Researcher: The target is an SMI1 / KNR4 family (SUKH-1) protein from Chitinophaga.

Target sequence: MNDLLKKLVSGLDQNPPLTEEQFHTILRDIPVNFPSDYLAYMKEFNGGEGVIGENGRYVRFWPFQELLEANEDYAVDKFAPGLFFIGSDGGDTAIGLKKEEGFFIEVPFIGMSDEEAVERGGTFTDLLIFLSR

Starting nanobody, numbered sequentially: EVQLVESGGGLVQAGGSLRLFCAASGFLPNVVMDAWLRQAPGKRREWVALIQLNGNTAYADSVKDRFTISRDNAKNTVSLQMNSLKPEDTAIYFCARITSDPKPLWGQGTQVTVSS

Computed backbone of the complex, before any changes:
């Protein structure tokens, strides 16, 4: 992980990391072109919860092993088929990616659709910079 | 503590109808949608119908045009109207209340059995 990414997530709780085998088994089943800095973060910390940076927004990045079930539970493929969710702001806003492009987005949980998604960056670090402001 | 209680299940002949009800007690913050799921013997639990708080709905392909999910906001209930029932609809049906936390809260389930 790069130093800026580490600083931005330093205030988050962490989850127990997966083994390399568990991580790659799950990754194989997820239909998303993840940016490499997101994968590095998930390998080391497996998501987390808290405030981004010093005075940023509250987030929950869900554990890697929970992503597929979470997306099934929200019926993301039916409501917003181009998106894949990875977390939330702990309230009304989902955080995710465009499946094919790997570009990070925010979208409301209620009324979710591909059209309602707002782009937030092409890397995980760009997303975190946005959330830190 | 939040509890979800399903009712309305039973035995029905193929081609018949049933209406399931789900009553919620207690408070949950950040509710975004309610759902009906089902689990047939030897199969994993699968979602059947979802309704967002704004009224948007989604259905599994296997039940589309036969099942209708609806909410009564005043009574804090959700229901599932099941028409043209088939033997493959036989399952335990669960309601779920879904928040921005991805672990849905489940009811105990109600058995639906569709005979030939």

Modeller: Every structure and effect on binding discussed here is computed rather than measured.

Researcher: What does L50I do in the nanobody's CDR2?

Modeller: It is predicted to strengthen binding and becomes the incumbent, the design that mutations build on. Leucine meets target A75, while isoleucine also reaches F79, so its different branching probably suits this hydrophobic patch.

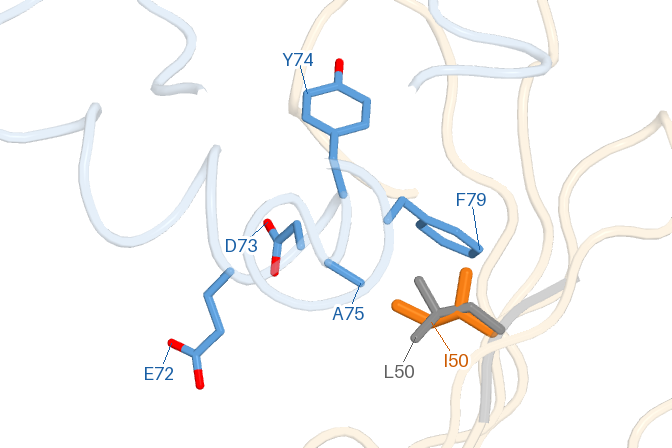
L50I near target A75 and F79, with the old side chain gray, the new one orange and target residues blue. Each close-up shows one of several predicted models, with close polar atoms joined by dashes; the text counts only contacts that most of the models share.

Researcher: And N30L+A58Y+Y59W+P102F, across all three loops?

Modeller: That candidate ranks worse. Binder F102 adds contact with target E66 and Y58 keeps alanine's partners, but L30 and W59 find no lasting contact. Framework W47 and D61 lose target K78, and binder I50 loses A75, suggesting that the added bulk shifts the nanobody.

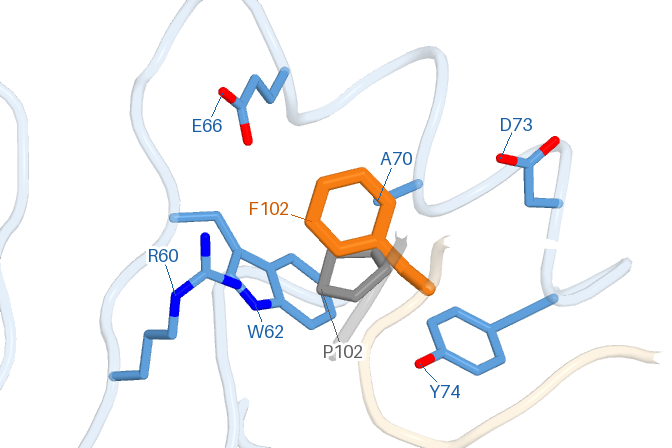
P102F near target W62, E66, A70 and Y74.

Researcher: What about I98F+D101G in CDR3?

Modeller: The pair is superior by the score and is carried forward. Binder F98 lies against target D73 as well as isoleucine's partner, Y74. Position 101 trades a salt bridge with target R60 for a backbone hydrogen bond to Y74. The broader ring or glycine's flexibility may help, but neither is tested alone.

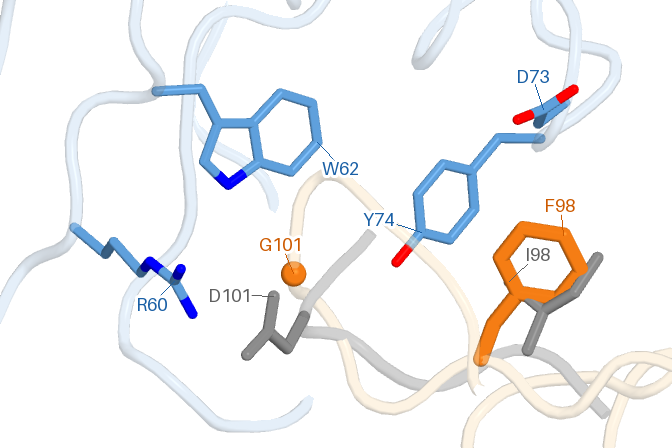
I98F+D101G near target R60, D73 and Y74.

Researcher: How does N30K+P102L fare?

Modeller: Predicted binding is far weaker. In the incumbent, N30 hydrogen-bonds to the backbone of target G90, and P102 rests against target W62 and E66. The candidate cannot be placed reliably, so its contacts are unknown.

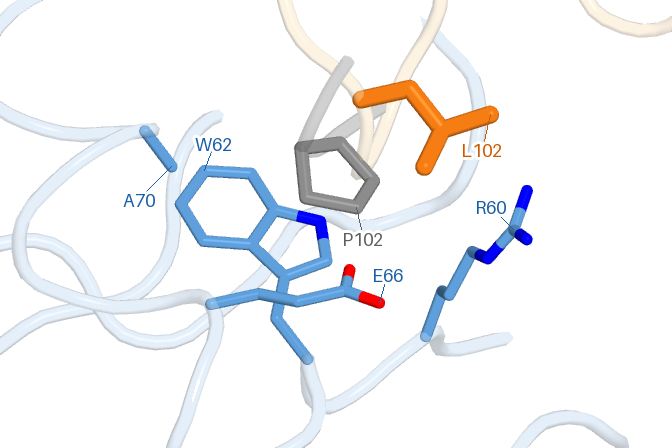
P102L near target W62 and E66.

Researcher: What happens with N56R in CDR2?

Modeller: It ranks about the same, so the incumbent stays. Asparagine only grazes target G111, whereas arginine lies along F79 and hydrogen-bonds to the M112 backbone. These added contacts bring no clear predicted gain.

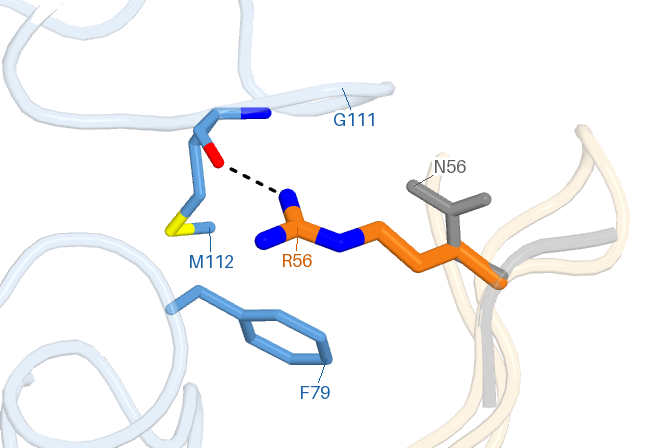
N56R near target F79, G111 and M112.

Researcher: And M33Q in CDR1?

Modeller: Predicted binding is essentially unchanged, and the mutation is not kept. Both side chains lean on target Y74, so a polar residue of similar size seems tolerated, although binder S100 loses its hydrogen bond to target G90.

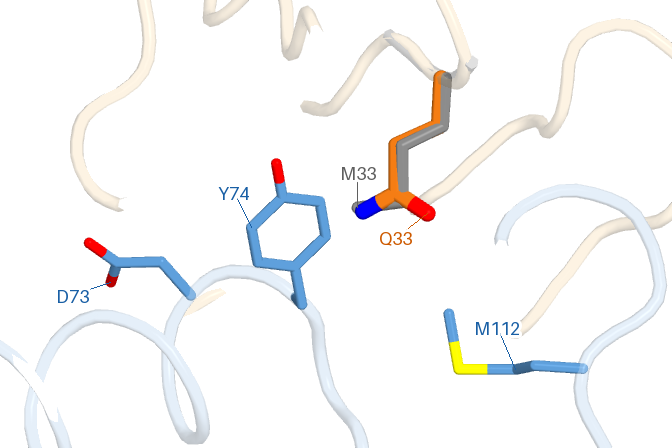
M33Q near target D73, Y74 and M112.

Researcher: What does M33L+S100D give?

Modeller: It is disfavored by the calculation. Leucine keeps methionine's contact with target Y74. Aspartate exchanges serine's hydrogen bonds to target Y74, G90 and G91 for a salt bridge with R60 and new bonds to W62 and S88. Binder N30 also lets go of target G90 and G91. Either mutation could be responsible.

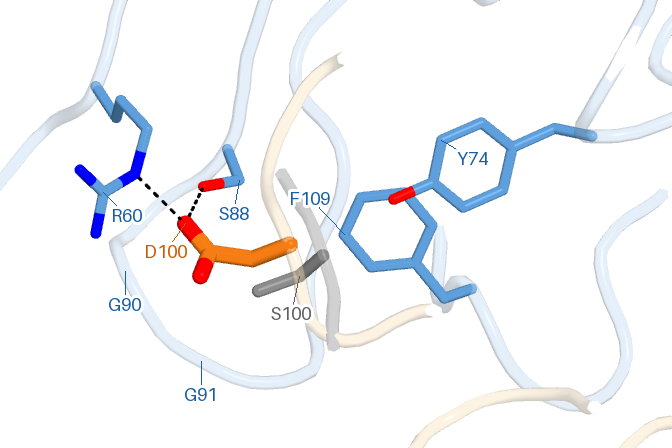
S100D near target R60, S88, G90 and G91.

Researcher: How about V31N+F98L+G101N+P102V?

Modeller: It ranks far worse. Binder L98 retains target D73 and Y74, and N31 has no stable partner. Position 101 switches from target Y74 to R60 and G90, while V102 gives up proline's contacts with W62 and E66. Replacing the glycine-proline pair may reshape CDR3.

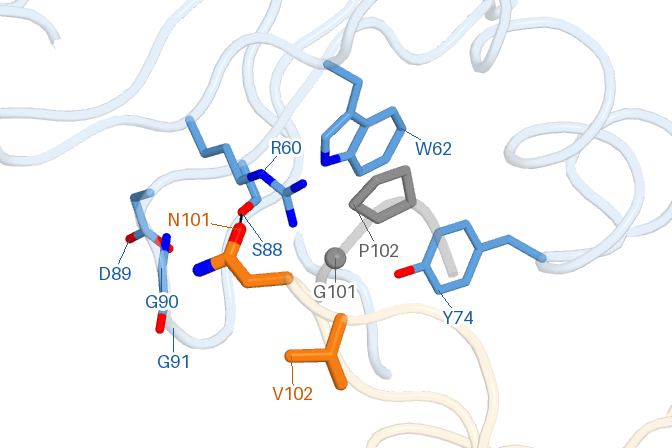
G101N+P102V near target R60, W62, Y74 and G90.

Researcher: And P102H by itself?

Modeller: It is predicted to weaken binding greatly. Histidine keeps target W62, swaps E66 for A70 and gains a backbone hydrogen bond to Y74, while binder S100 loses its own bond to Y74. Since histidine still makes contact, proline's value may lie in restraining the loop.

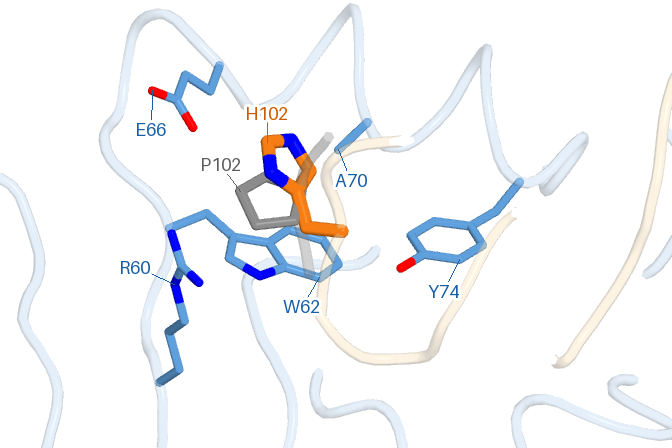
P102H near target W62, E66, A70 and Y74.

Researcher: What does V31K do in CDR1?

Modeller: It is far inferior by the score. Valine only brushes target I110, and lysine has no lasting partner. Neighboring binder N30 loses target G90 and G91, so valine may support the loop's shape, though the contacts hardly explain so large an effect.

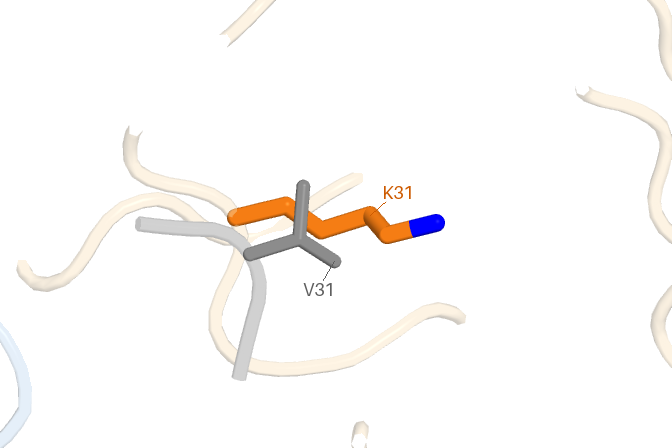
V31K, with no target residue close enough to be drawn.

Researcher: What about I50W+A58L+F98S+S100P?

Modeller: The calculation strongly disfavors it. Binder W50 keeps isoleucine's partners and L58 adds target K78, but S98 loses D73. Proline at 100, lacking both a hydroxyl and a backbone NH, forfeits serine's bonds to target Y74, S88, G90 and G91, and bonds to R60 instead. That is a plausible cost, though it is not isolated.

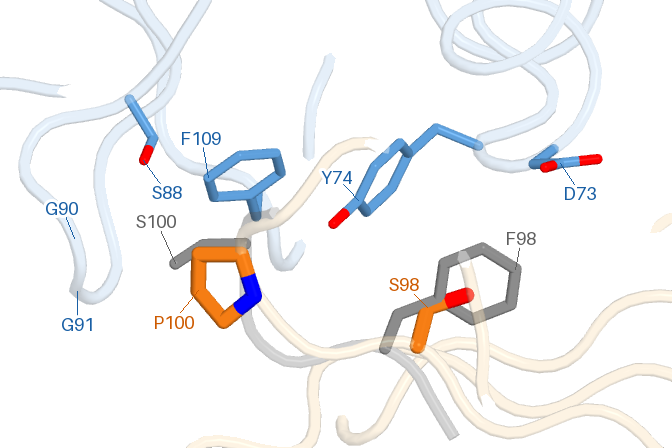
F98S+S100P near target D73, Y74, S88 and G90.

Researcher: And V32E+Q52Y+F98K+G101I?

Modeller: Predicted binding is much weaker, and no dependable arrangement emerges. In the incumbent, V32 touches target F109 and I110, and F98 meets D73 and Y74, so burying charges there may be costly. Binder Q52 and G101 also have hydrogen bonds at stake.

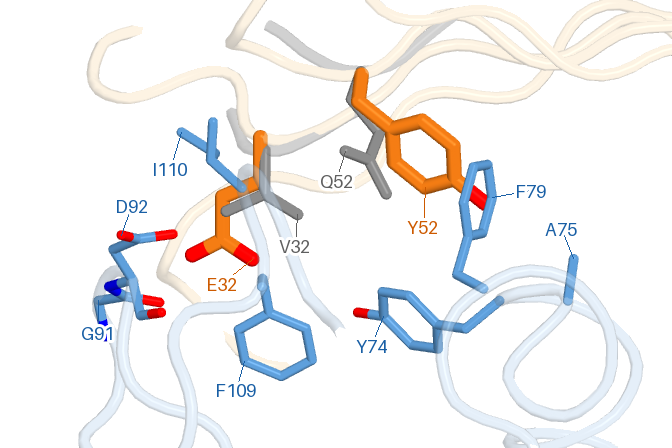
V32E+Q52Y laid onto the incumbent's pose, near target F79, F109 and I110.

Researcher: How does Q52Y+A58D+S100V+G101I compare?

Modeller: It ranks much worse, with no trustworthy placement. Valine removes the hydroxyl of binder S100, which sits by target G90 and G91, and aspartate puts a charge where alanine meets target F79. Either could hurt, as could the bulk at 52 and 101.

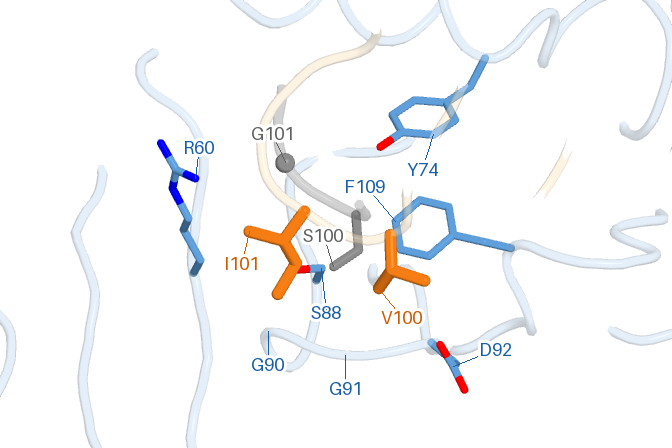
S100V+G101I near target Y74, S88, G90 and G91.

Researcher: What happens with M33W?

Modeller: It is predicted to weaken binding sharply. Tryptophan extends beyond methionine's partner, target Y74, to F79 and M112, while binder Q52 loses its contact with F79. As glutamine is tolerated at 33, crowding by the large ring is a likely explanation.

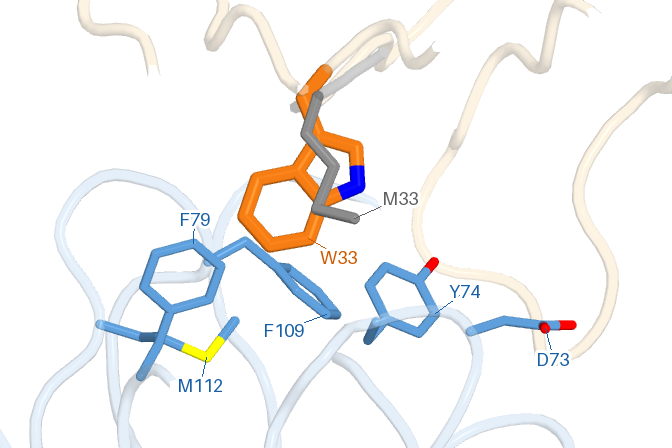
M33W near target Y74, F79 and M112.

Researcher: And V32I+M33Q+N56R+S100D?

Modeller: This candidate is favored by the calculation and becomes the incumbent. Binder I32 keeps target F109 but drops I110, and Q33 replaces methionine's packing with a hydrogen bond to the Y74 backbone. Binder R56 again reaches target F79 and M112, and D100 trades serine's bonds to G90 and G91 for the R60 salt bridge.

M33Q and N56R are each neutral alone, S100D ranks worse alongside M33L, and V32I is never isolated. The mutations may cooperate, but none can take the credit.

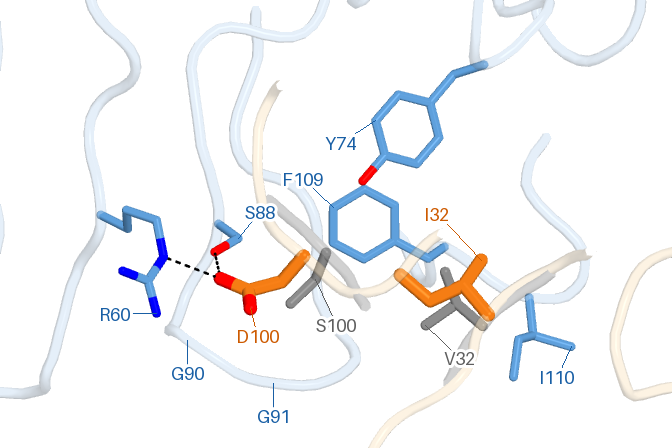
V32I+S100D near target R60, S88, F109 and I110.

Researcher: What does A58R do in CDR2?

Modeller: It is much inferior by the score, and its position on the target is unresolved. Alanine sits against target F79. A long, positive side chain may fit poorly there or be repelled by nearby target K78.

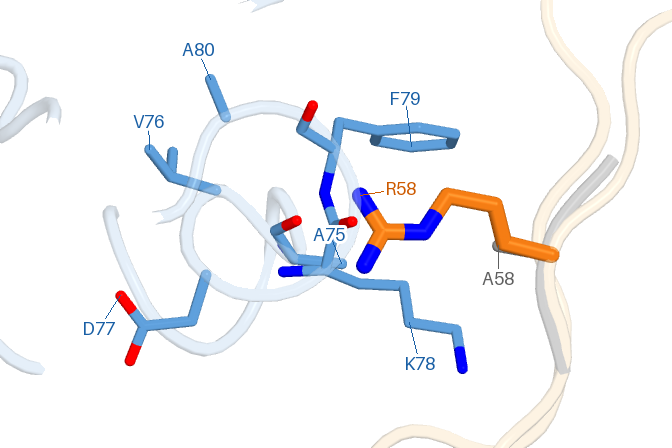
A58R laid onto the incumbent's pose, near target K78 and F79.

Researcher: How about I32V+Q52Y+G101Y+P102W?

Modeller: It ranks far worse, and no reliable complex is predicted. Valine at 32 restores the starting residue. The aromatics replace Q52, which bonds to the backbone of target F109 and G111, and the compact pair beside target W62, E66 and Y74. Their size may be the problem.

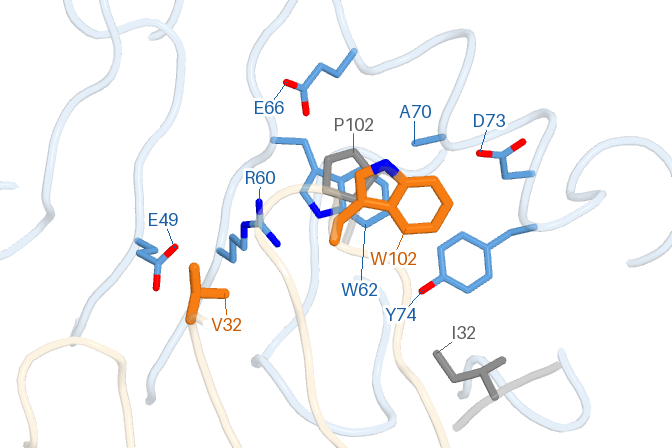
I32V+P102W near target W62, E66 and Y74.

Researcher: Which design ranks best overall?

Modeller: The one carrying V32I+M33Q+L50I+N56R+I98F+S100D+D101G, whose predicted binding is far stronger than the starting nanobody's and whose interface is modelled with confidence.

Final sequence: EVQLVESGGGLVQAGGSLRLFCAASGFLPNVIQDAWLRQAPGKRREWVAIIQLNGRTAYADSVKDRFTISRDNAKNTVSLQMNSLKPEDTAIYFCARFTDGPKPLWGQGTQVTVSS

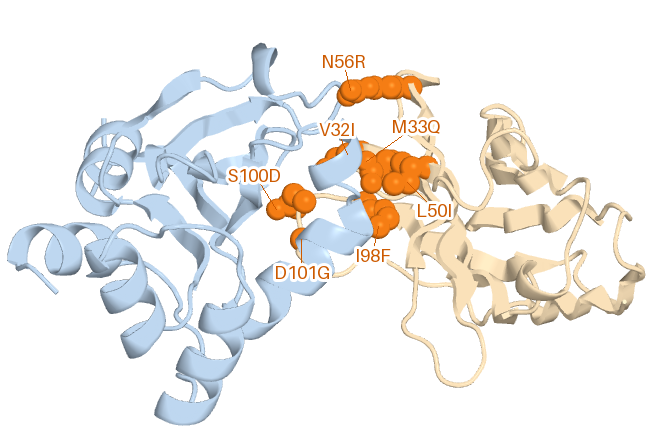
The final complex, with the target pale blue, the nanobody pale orange and side chains that differ from the start as orange spheres.

Researcher: What does this target want from a binder?

Modeller: The predictions favor hydrophobic side chains fitted around the target's aromatics: binder I50 and a small A58 against F79, F98 against Y74, and I32 against F109, with L53 and N54 covering target I110. Binder Q33, Q52 and R56 supply polar groups that reach the target's backbone. Of the retained mutations, only L50I shows a predicted gain alone.

In CDR3, the favored design has an acidic residue at 100 facing target R60, followed by glycine and proline. Further salt bridges join binder R44 to target E72, R45 to E69 and D73, D61 to K78, and K103 to E66, though no candidate mutates those positions.

The calculation argues against lysine at 31, tryptophan at 33, arginine at 58 and histidine at 102. Every candidate replacing Q52, G101 or P102 ranks worse, although most carry other mutations too. Overall, the predictions appear to favor preserving loop shape over adding bulk to reach more of the target.